Client: The target is guanylate kinase from Eubacteriales: MTASPNKKGTLFVLSGPSGAGKGTLIQRVFELDNSFYYSVSATTREMREGEQDGVNYFFLTREKFEELINKNELLEYTEFCGNYYGTPTRMIDEKLNNGISVILEIETDGASQIKKKRPDCKSIFILPPSYEVLAHRLKKRNTETEEKIQRRLARAKEELLEAEKYDFKVINDELETAAQELLDILKNN

The starting minibinder is: MSEEQARRVERAMAEIARELRERGVTPFMIRSFERVFMRLIMEYPELETMTVDEYKEFARDYL

Predicted complex (target, then binder):
């Protein structure tokens, strides 16, 4: 065997509030170093024109997904508009066992589910530079009523308080600096 | 959420995803958008009465 089967990869769980720029940050990290596996969710929704199985999602039948639920073979899952979305445990474990670290972007509720099942995972919270910057970004984009804006800001405050529960925090102020900081965490854990 | 509302949400999500793909947005970023959009729909009950075009405008403000 030329692989190092005793050196397992690390599961990284990335979360953070809406407006923190998580997706852009993760995309930049992938451009800098593509040796990580960026988790691709499974879903029961039908594949759309222009999508590709294993790229956009792993497209499963409802029966297959429900089999995974019944066997407790999902790291996390949810249902939306009559379709399941989730992360099959096997796909993650295959990468980890082959020494490949996995990056899973997920909301805080899903991150909590995963941490309970995998206490040895490393959790990373992506933050905006300050609450004031987050509030500005949300207000600048938004033509909605003041009531809707304030509910979004209250939710964002709750999510920022969640940051204390995470193993690492990365402030996404300057993209290149934040991307290098995130990459250093990924490489050194 | 009613079946009719679910169909409108799914159509809006599909249309936005198509527009993003046509602009060269990566599958990773489109998936990230879809997860945020689904979360917002679940958190804000007033969104259940929106038309497809209104969902698209709402999503633009969160992307």

Consultant: All structures and outcomes here are computed predictions about the interface, not measurements.

Client: The first mutant is F28Y, R35A and E43D. Binder Phe28 rests on target Gly23, Ile26 and Gln27, while Arg35 and Glu43 form salt bridges with target Glu76 and Arg155.

Consultant: The set is predicted to be harmless, and the starting design stays the current lead. Tyr28 hydrogen-bonds to target Glu105, Asp43 keeps the bridge, and Ala35 loses contact. Gains and losses may cancel.

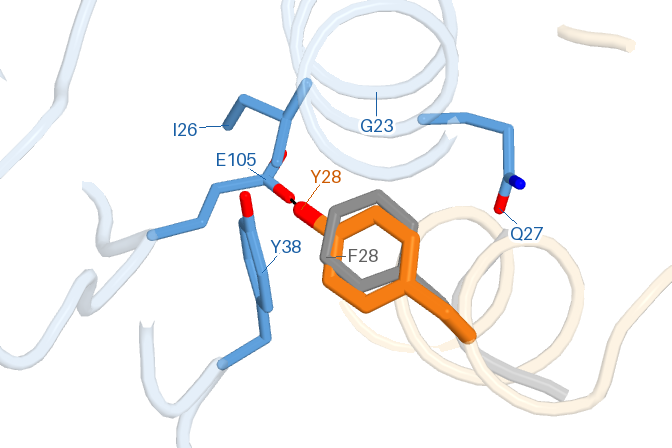
F28Y near target Gly23, Ile26 and Glu105, with the old side chain gray, the new one orange and target residues blue. Each close-up shows one of several predicted models, with close polar atoms joined by dashes; some don't hold up in repeat predictions, and the text doesn't count them.

Client: What about T26S, E34L and V36N? Thr26 hydrogen-bonds to target Gln27, Glu34 engages target Arg45, Arg48 and Tyr57, and Val36 grazes target Ser18.

Consultant: They are expected to hurt badly. No reliable pose emerges, so contacts cannot explain it, though leucine could not replace Glu34's salt bridges.

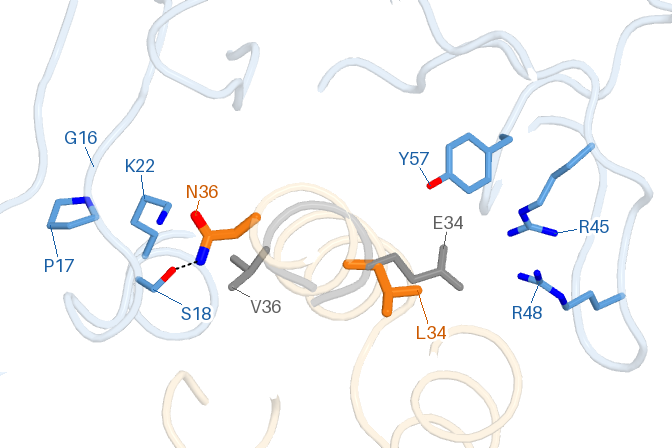
E34L and V36N near target Ser18, Arg45, Arg48 and Tyr57.

Client: And M13V, E43F and Y62R? Met13 brushes target Arg48, Glu43 pairs with target Arg155, and Tyr62 hydrogen-bonds to target Arg141 and Arg152.

Consultant: The modelled interaction gets weaker. Phe43 touches Arg155 without a salt bridge, and Arg62 brings positive charge near Arg141 and Arg152. A poorer charge match may be responsible.

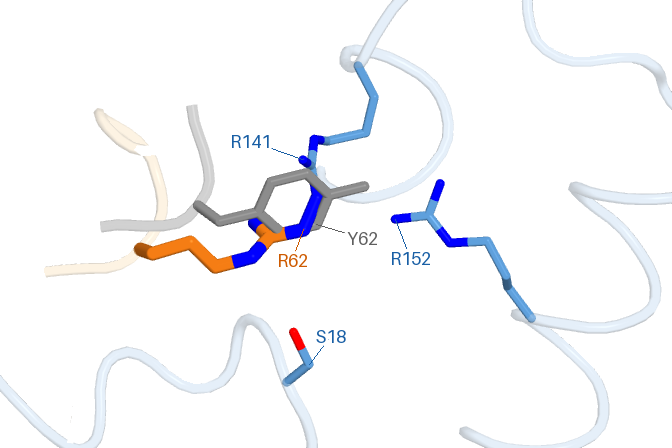
Y62R near target Arg141 and Arg152, with the old binder laid onto the new pose.

Client: How about A6Y, R39K and E43Y? Ala6 touches target Cys81, and both Arg39 and Glu43 sit by target Arg155.

Consultant: This mutant is predicted to bind more weakly. Tyr6 hydrogen-bonds to target Asn83, and Lys39 and Tyr43 reach target Asp109, but perhaps these cannot repay the loss of Glu43's bridge.

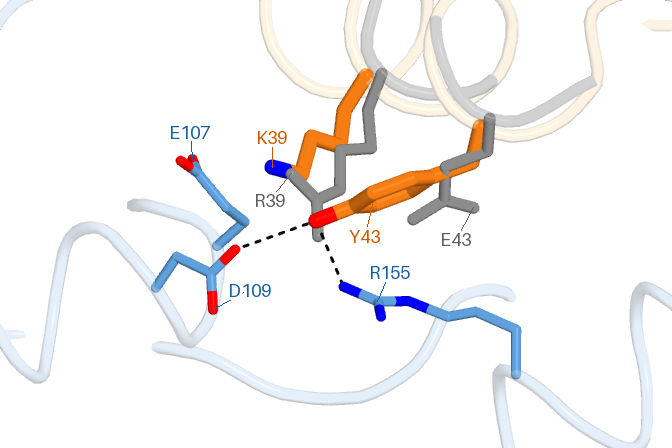
R39K and E43Y near target Glu107, Asp109 and Arg155.

Client: Next come R31Q, M42E and Y62R. Arg31 hydrogen-bonds to the target backbone at Ser39, Val55 and Asn56, while Met42 and Tyr62 lie against target Phe80 and Arg152.

Consultant: Together they are predicted to boost binding, giving a new lead. Gln31 bonds to the backbone of target Ser39 and Ser41, Glu42 stays on Phe80, and Arg62 sits near the like-charged Arg152. Binder Phe28 and Arg35 also gain contacts, which may contribute, but no single change can be credited.

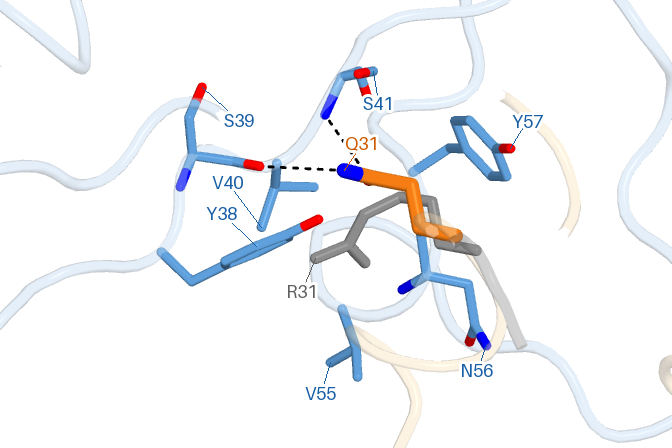
R31Q near target Ser39, Ser41, Val55, Asn56 and Tyr57.

Client: What of S32R, F33Y and K56M? Ser32 hydrogen-bonds to target Glu105, while binder Phe33 and Lys56 have no lasting contact.

Consultant: The modelled interaction gets stronger, and all three are carried forward. Arg32 lies against target Gly23 and forms a salt bridge with Glu105, a plausible source of the gain. Tyr33 and Met56 remain unengaged.

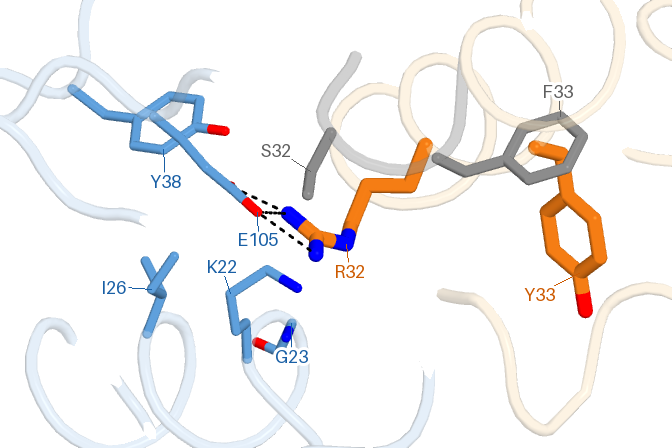
S32R and F33Y, with target Gly23 and Glu105.

Client: Then R32A alone, replacing the arginine that touches target Gly23 and Glu105?

Consultant: That is predicted to be harmful. Alanine reaches neither, and new backbone bonds from binder Leu63 to target Gly19 and Gly21 do not compensate. Arginine's length and charge probably matter here.

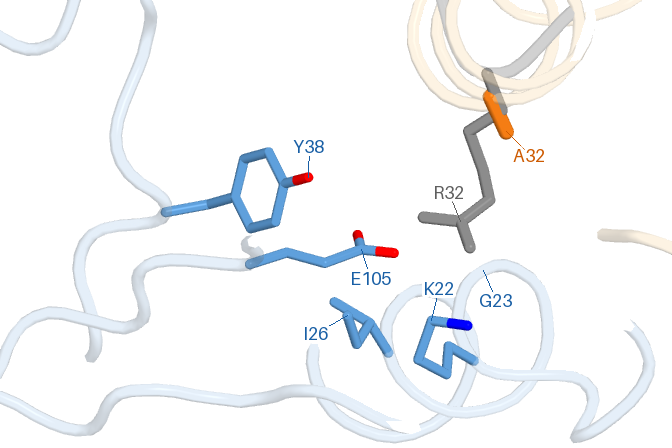
R32A near target Gly23 and Glu105.

Client: And A14Y, R21H and Y44Q? Ala14 touches target Arg48, Arg21 bonds to the backbone of target Glu49, and Tyr44 meets target Glu144 and Lys148.

Consultant: Predicted binding diminishes sharply. Tyr14 still touches Arg48, but His21 and Gln44 both lose their partners, possibly because they are too short.

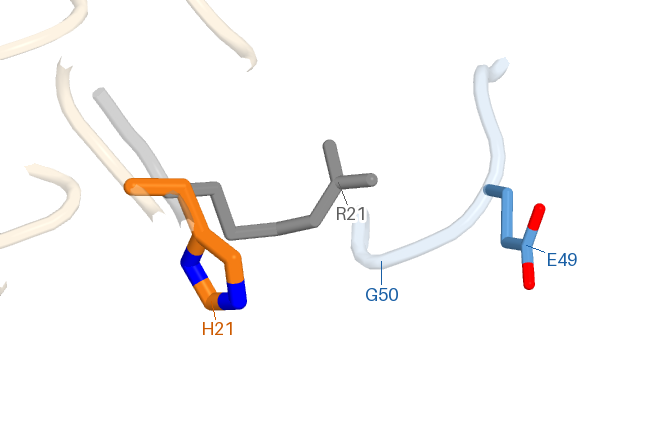
R21H near target Glu49 and Gly50.

Client: What about R21Q, M38I and E46Q? Arg21 contacts target Glu49 and Gly50, Met38 rests on target Phe80 and Tyr85, and Glu46 pairs with target Lys148.

Consultant: This mutant is predicted to bind far more weakly. Gln21 and Ile38 keep those partners, whereas Gln46 loses the salt bridge. That loss is a suspect, though removing Arg21's charge or putting a branched residue in the helix could also cost.

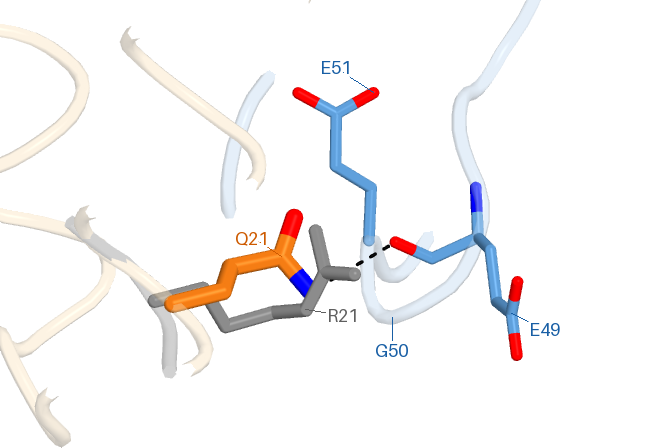
R21Q near target Glu49, Gly50 and Glu51.

Client: How do A14Q, D61S and R62Y fare? Ala14 touches target Arg48, Asp61 bridges to target Arg141 and Arg152, and Arg62 now pairs with target Glu144.

Consultant: They are expected to hurt. Gln14 stays on Arg48, Ser61 hydrogen-bonds to Arg141, and Tyr62 leans on target Ser18 and Arg152. The salt bridges from 61 and 62 vanish, which likely explains the decline.

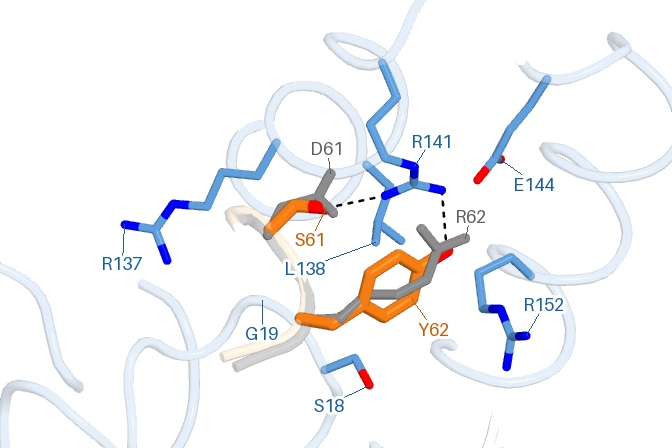
D61S and R62Y near target Arg141, Glu144 and Arg152.

Client: And R39M? In the current lead, Arg39 forms a salt bridge with target Glu107.

Consultant: Modelled binding is essentially unchanged, so Arg39 stays. Methionine lies against Glu107, suggesting that packing can stand in for this charge pair.

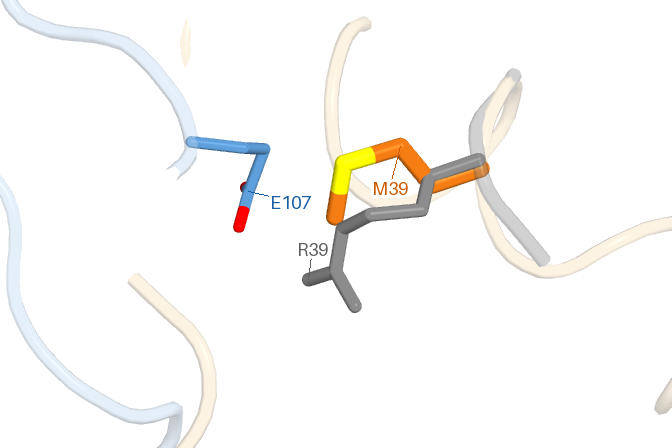
R39M beside target Glu107.

Client: What about M13Q, A14R and E34M? Met13 and Ala14 touch target Phe80 and Arg48 respectively, and Glu34 holds target Arg45, Arg48 and Tyr57.

Consultant: These are predicted to diminish binding. Gln13 only skims Phe80, Arg14 sits against Arg48, and Met34 loses the salt bridges and hydrogen bond. Removing an acid while adding a base probably suits this positive patch poorly.

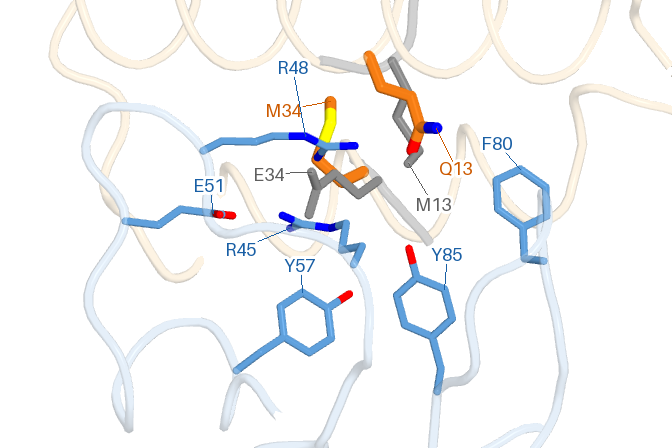
E34M and M13Q near target Arg45, Arg48, Tyr57 and Phe80.

Client: And Q31M, E34N and Y44W? Gln31 bonds to the backbone of target Asn56, Glu34 has those same partners, and Tyr44 hydrogen-bonds to target Glu144.

Consultant: The modelled interaction gets much weaker. Met31 touches target Tyr38, Asn34 manages only a hydrogen bond to target Arg48, and Trp44 keeps contact without its hydrogen bond. Each position gives up polar interactions, so the blame may be shared.

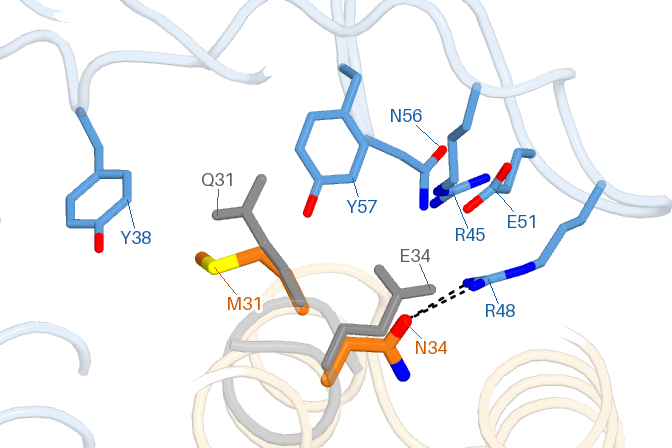
E34N and Q31M near target Tyr38, Arg45, Arg48 and Asn56.

Client: What does Q31R do alone, replacing the glutamine bonded to target Asn56?

Consultant: It is predicted to be helpful, and this becomes the current lead. Arg31 bonds to the backbone of target Val55 and lies along target Asn56 and Tyr57, while binder Glu57 gains a bridge to target Arg141. Broader packing may be the reason. In hindsight, the earlier gain with R31Q probably came from the accompanying changes.

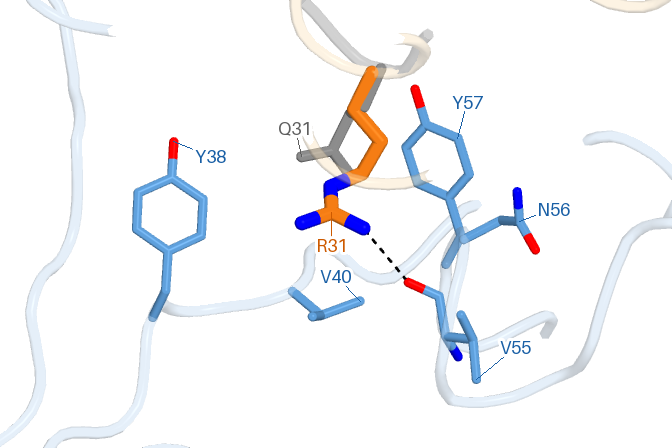
Q31R near target Val55, Asn56 and Tyr57.

Client: And R31Y, replacing that arginine on target Val55, Asn56 and Tyr57?

Consultant: The change is predicted to be harmless but no improvement, so Arg31 remains. Tyrosine nestles against target Tyr38, Val40 and Tyr57 and hydrogen-bonds to target Ser41, though binder Arg35 loses its bridge to target Glu105. Bulk with hydrogen bonding seems to matter more here than charge.

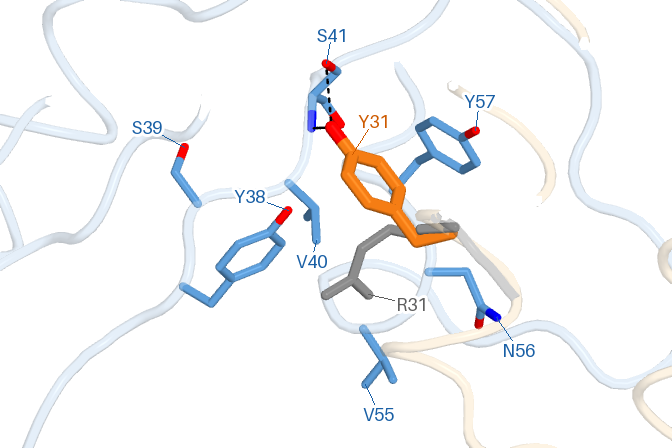
R31Y near target Tyr38, Val40, Ser41 and Tyr57.

Client: Which design is best overall?

Consultant: It carries S32R, F33Y, M42E, K56M and Y62R, with Arg31 restored, and is predicted to bind far more tightly than the start, through a confidently modelled interface: MSEEQARRVERAMAEIARELRERGVTPFMIRRYERVFMRLIEEYPELETMTVDEYMEFARDRL

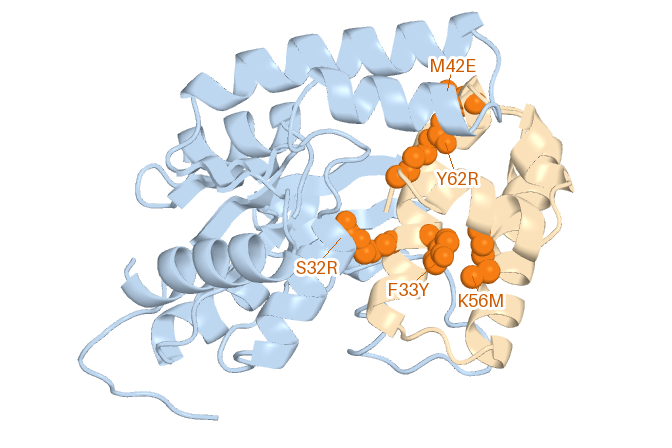
The final complex, with the target pale blue, the binder pale orange and side chains that differ from the start as orange spheres.

Client: So what does this target want from a binder?

Consultant: The predictions favor a second helix with a large, hydrogen-bonding residue at 31, arginine or tyrosine, and arginine at 32 reaching target Glu105. Single changes support both, and show that 39 tolerates methionine. In the models, binder Phe28 packs around target Ile26, while Val9, Met13, Met38 and Ile41 supply nonpolar cover for target Phe80.

Less certainly, because the changes come in groups, the predictions favor binder acids facing the target's bases: 34 at Arg45 and Arg48, 43 at Arg155, 46 at Lys148, and 61 at Arg141 and Arg152. They also favor keeping binder Arg21 and Tyr44. Avoid trimming position 32 to alanine or neutralizing those acids, since every mutant that removes one is predicted to bind more weakly.